The target is a SirA family protein from a Gammaproteobacteria bacterium, and the sequence shown may be one domain of it. The binding site combines helical surface with neighboring loops and strands. The binder is a nanobody, numbered sequentially along its chain rather than by an antibody scheme. All structures and binding effects described here are computed predictions, not laboratory measurements.

Target sequence: MVSVSRHVLDARNLLCPMPVIRTQQTAATLAVGDVLEVRCTDPGALADIPAWCRVHGHELLDAQTHGDELVITLRIAEPSRTGC

Starting nanobody: EVQLVESGGGLVQAGGSLRLSCAASGSISSDNTMGWYRQAPGKQRVVVASITYAGSTLYSNSVKGRFTISRDNAKNTVYLQMNSLKPEDTAVYYCWLHILFSGTYWGQGTQVTVSS

Each design mutates the parent, meaning the best nanobody so far, and is compared with it.

## Position 31

What happens when D31L replaces an acidic CDR1 residue with a hydrophobic one? Predicted binding is essentially unchanged, and the parent stays. Neither Asp31 nor Leu31 makes steady contact with the target. Elsewhere, the nanobody's Tyr37 gains a hydrogen bond to the backbone of target Thr41, without evident benefit.

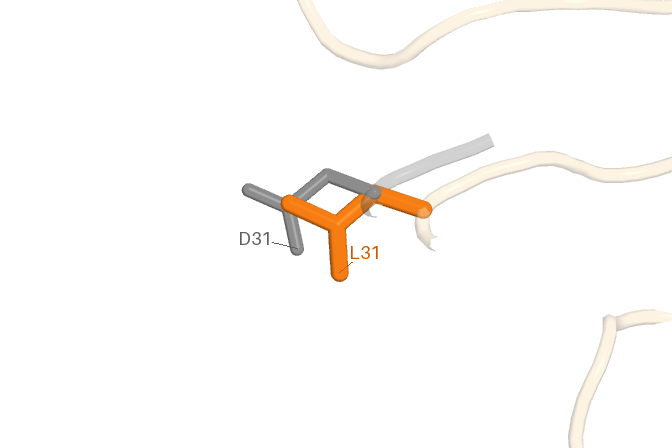
D31L is shown with no target residue near enough to draw; close-ups color the old side chain gray, the new one orange and target residues blue. Only one of the repeated predictions is pictured each time, with dashes for its possible hydrogen bonds; only those that persist from model to model count as bonds in the text.

## Positions 101 and 102

How do F101Y and S102N fare together in CDR3? The pair is predicted to be damaging and is dropped. The parent's Phe101 packs against target Val20, Asp48, Ala51 and Trp52, and its backbone hydrogen-bonds to Asp48. Its Ser102 only grazes target Cys16 and Pro17.

Tyrosine's hydroxyl may suit that largely nonpolar patch poorly. However, the mutant has no reliable pose, and the two mutations cannot be separated.

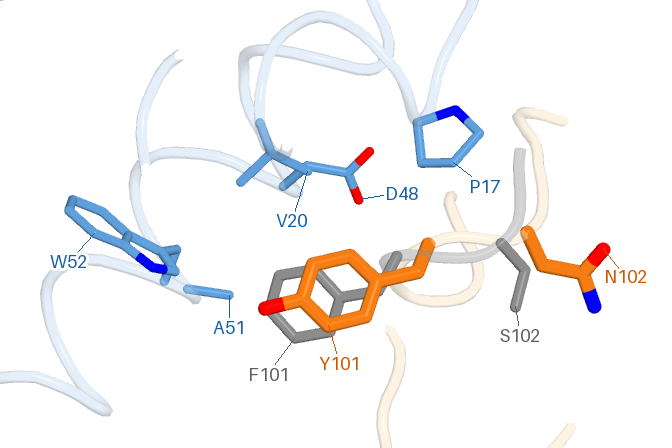
F101Y and S102N are shown with target Pro17, Val20, Asp48, Ala51 and Trp52.

## Position 98

What does H98L do in CDR3? Computed binding goes down, so histidine stays. The parent's His98 rests against target Cys16, Gly44 and Asp48, hydrogen-bonding to both Asp48 and the Gly44 backbone. Leucine's side chain can form neither bond, which plausibly explains the loss, although the model cannot place this mutant with confidence.

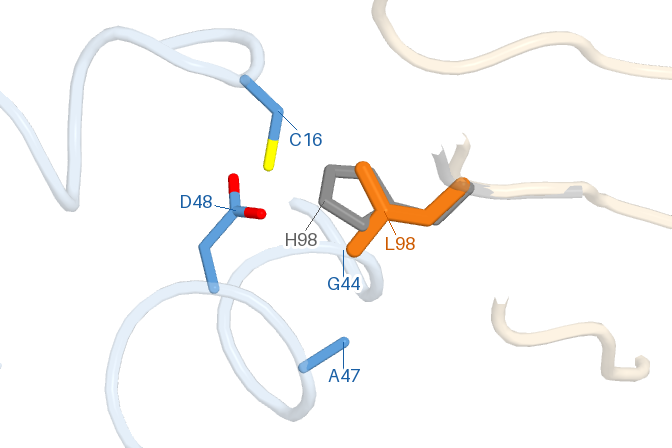
H98L is overlaid on the parent's pose, with target Cys16, Gly44, Ala47 and Asp48.

## Position 102

What follows when S102G removes a CDR3 side chain? The mutation is predicted to be tolerated, but does not displace the parent. Serine's faint contact with target Cys16 and Pro17 disappears, as does packing between the nanobody's Val47 and target Thr65. The serine side chain appears to contribute little.

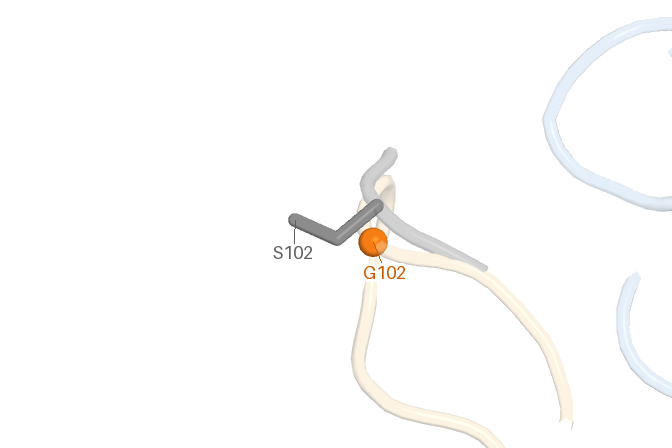
S102G is shown with no target residue within drawing range.

## Positions 102 and 104

How does CDR3 respond to S102F with T104K? Predicted affinity is lower, and neither is kept. The parent's Thr104 hydrogen-bonds to target Asp42. Lysine could in principle pair with that acid, but its length may spoil the geometry, or phenylalanine may crowd the loop at 102. With no dependable pose, either could be responsible.

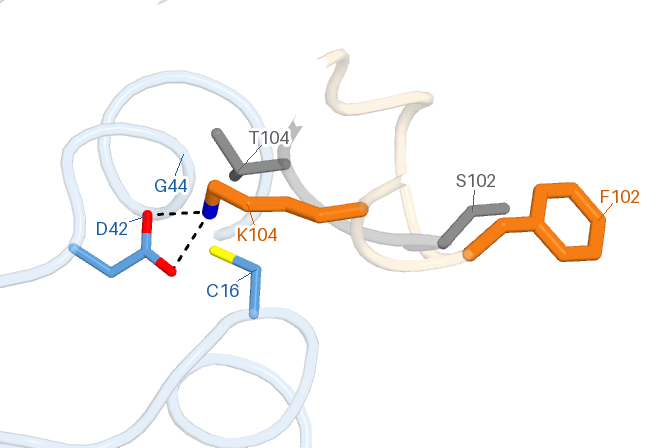
T104K and S102F are shown with target Cys16, Asp42 and Gly44.

## Positions 101 and 102 again

What is the effect of F101L with S102T? Predicted binding is reduced, leaving the parent in place. Leucine is hydrophobic but lacks the broad ring that the nanobody's Phe101 lays against target Val20, Ala51 and Trp52. That is a possible cause, but the pose is uncertain, and the added branch at 102 may also matter.

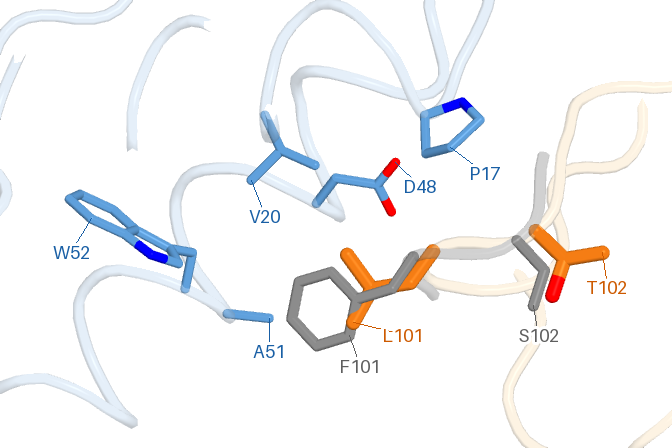
F101L and S102T appear beside target Pro17, Val20, Asp48, Ala51 and Trp52.

## Threonine at 101

What does F101T do alone? It is predicted to be damaging and is discarded. No trustworthy pose emerges, but small, polar threonine probably cannot cover the target surface around Val20 and Trp52. This time the loss can be assigned to the nanobody's position 101.

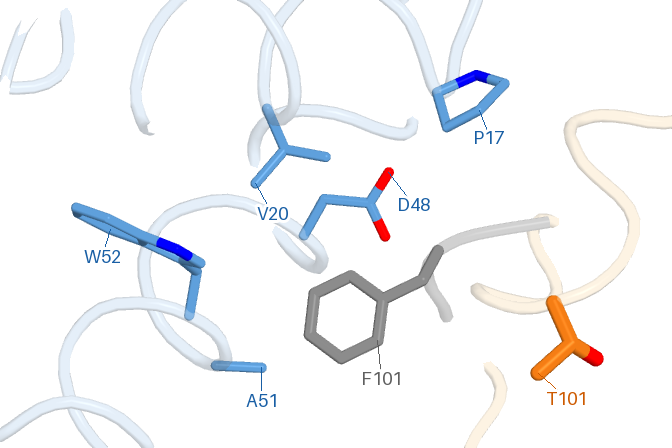
F101T is superimposed on the parent's pose, with target Pro17, Val20, Asp48, Ala51 and Trp52.

## Position 99

How does shortening a CDR3 side chain with I99V turn out? Computed binding stays about level, so the parent remains. Ile99 has no consistent target contact, and Val99 merely brushes target Asp48. The nanobody's Val47 again loses its packing on target Thr65, at no apparent cost.

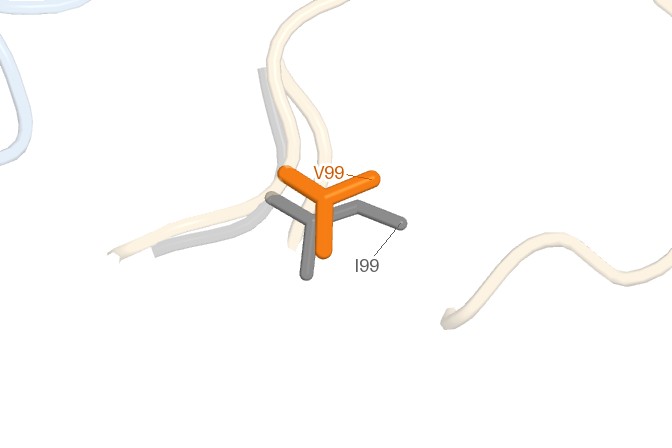
I99V is shown with no target residue close enough to include.

## Position 54

What comes of adding a hydroxyl to CDR2 with A54S? Predicted affinity is much the same, and the mutation is not adopted. Neither side chain steadily engages the target. The bond from the nanobody's Tyr37 to the target's Thr41 backbone reappears, again with no clear gain.

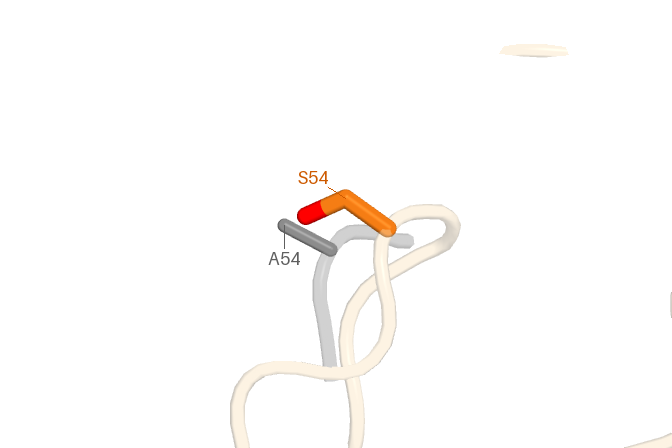
A54S is shown without target residues, as none lies near enough.

## Position 103

What happens when G103R puts a long, positive side chain into CDR3? Predicted binding is greatly improved, and this design becomes the parent. The contacts do not explain why, since Gly103 and Arg103 both only skim target Cys16. Replacing flexible glycine might steady the loop, or the charge might complement an acidic site, but no salt bridge to the target is seen.

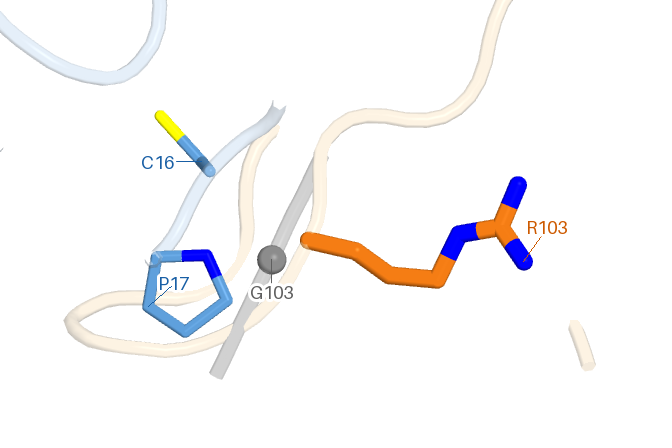
G103R is shown with target Cys16 and Pro17.

## Position 33

What does removing a methyl group from CDR1 with T33S do? The mutation is predicted to be advantageous and joins G103R in the parent. Both threonine and serine make only slight contact with target Ala47.

Elsewhere, the nanobody's Tyr37 packs on target Pro43 and bonds to the Thr41 backbone, while its Gln44 leaves target Asp68. A small shift in seating may be involved, though the Tyr37 bond brought no gain in earlier designs.

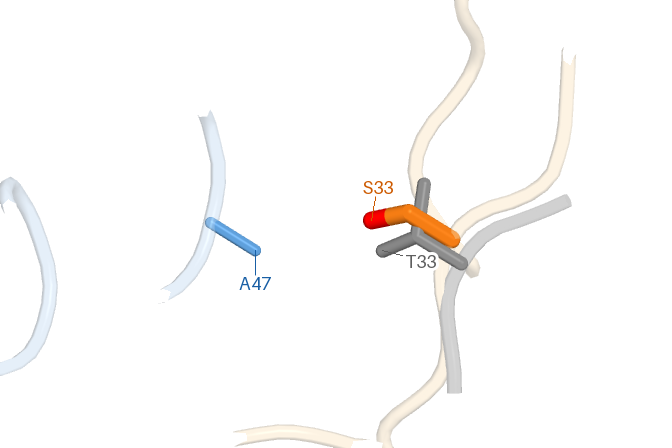
T33S is shown with target Ala47.

## Isoleucine at 101

How does the parent respond to F101I? Computed binding goes down sharply, and phenylalanine is retained. Ile101 keeps the backbone hydrogen bond and packing with target Asp48, but loses target Val20, Ala51 and Trp52. Hydrophobicity alone seems insufficient without the ring's reach and shape.

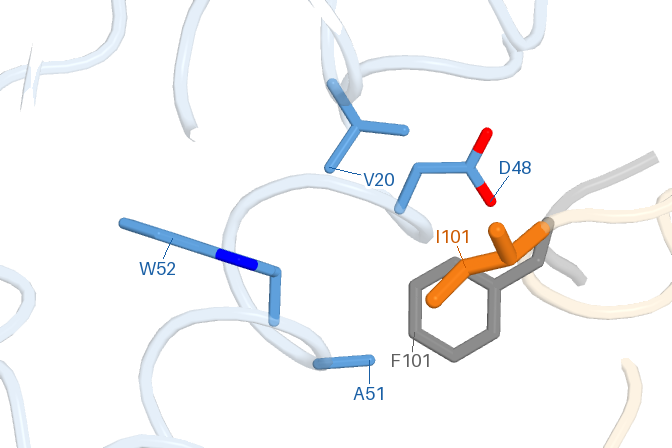
F101I is shown with target Val20, Asp48, Ala51 and Trp52.

## Positions 58 and 96

What results from pairing L58W in CDR2 with W96F in CDR3? Predicted affinity is higher, and both pass into the parent. Leu58 was in only marginal contact with target Leu46, Ala63 and Thr65. Trp58 packs against all three plus Gln64, and hydrogen-bonds to the Ala63 backbone. Phe96 sits on target Pro43, as Trp96 did.

The framework contacts also shift. The nanobody's Gln44, Val46 and Val47 gain packing on target Asp68, Thr65 and Pro43, respectively, while its Tyr37 loses both contacts and its Val47 leaves Thr65. The broad tryptophan ring at 58 is an appealing explanation for the gain, but neither mutation is tested alone.

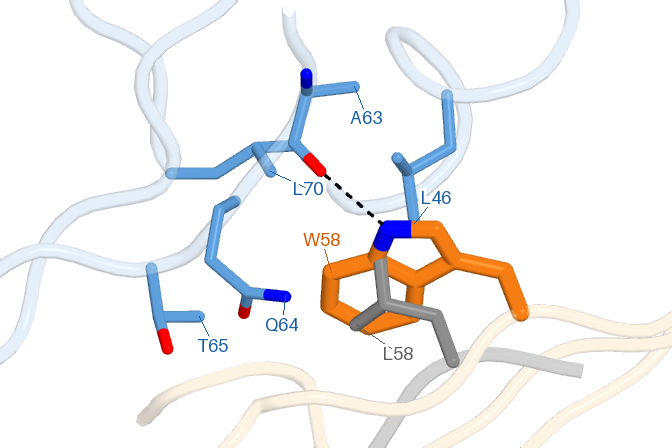
L58W is shown with target Leu46, Ala63, Gln64, Thr65 and Leu70.

## Position 50

How does S50R fare in CDR2? Predicted binding is reduced, so serine stays. Both residues just graze target Leu46, and the nanobody's Leu100 gains packing on target Ala51. These contacts do not account for the loss, though a bulky charged group may sit poorly near a hydrophobic leucine.

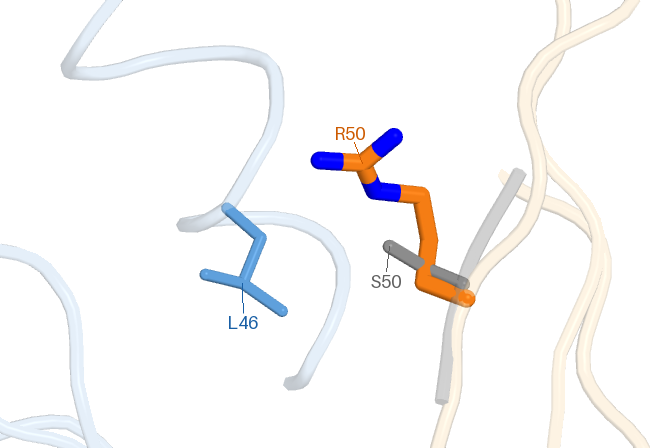
S50R is shown with target Leu46.

## Histidine at 101

What does swapping one ring for another with F101H do? It is predicted to be damaging, and the parent stands. His101 keeps the packing and backbone bond with target Asp48, but not the contacts with Val20, Ala51 or Trp52. The nanobody's Trp106 also leaves target Asp42, while its Tyr37 regains target Pro43. A smaller, more polar ring apparently cannot fill phenylalanine's place.

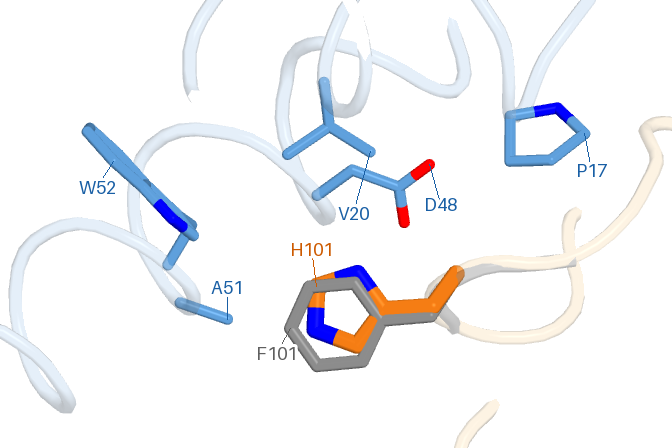
F101H is shown with target Pro17, Val20, Asp48, Ala51 and Trp52.

## Glutamate at 101

What is the effect of introducing an acid with F101E? Predicted affinity is lower, and the mutation is left out. Glu101 retains only the backbone hydrogen bond to target Asp48. Its negative charge is probably a poor match for both that acid and the nonpolar patch beside it.

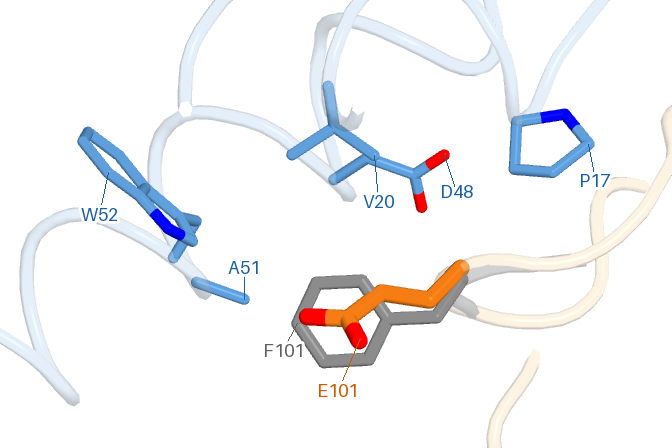
F101E is shown with target Pro17, Val20, Asp48, Ala51 and Trp52.

## What the target wants

The best design carries T33S, L58W, W96F and G103R, and its predicted binding is greatly improved over the start, with a confidently modelled interface.

Final nanobody: EVQLVESGGGLVQAGGSLRLSCAASGSISSDNSMGWYRQAPGKQRVVVASITYAGSTWYSNSVKGRFTISRDNAKNTVYLQMNSLKPEDTAVYYCFLHILFSRTYWGQGTQVTVSS

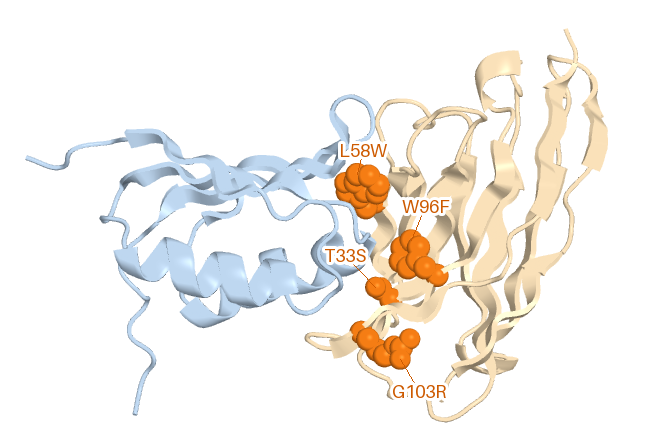
The final complex shows the target in pale blue and the nanobody in pale orange, with side chains that differ from the start as orange spheres.

The predictions favor a CDR3 with phenylalanine at 101, covering target Val20, Ala51 and Trp52, and histidine at 98, hydrogen-bonding to target Gly44 and Asp48. The nanobody's Thr104 bonds to target Asp42 and is worth preserving, though it is never changed alone. Arginine at 103 gives the largest predicted gain and serine at 33 a further one, both for unclear reasons.

They also favor tryptophan at 58, against target Leu46 and the Ala63 to Thr65 strand, together with phenylalanine at 96 on target Pro43. The nanobody's Tyr59, Ser60 and Asn61 extend the contact along that strand, while its Val46 and Val47 add nonpolar packing nearby.

The mutations tried singly at nanobody positions 31, 54, 99 and 102 make little predicted difference. The predictions argue against arginine at 50, leucine at 98, and smaller, branched or charged replacements for Phe101.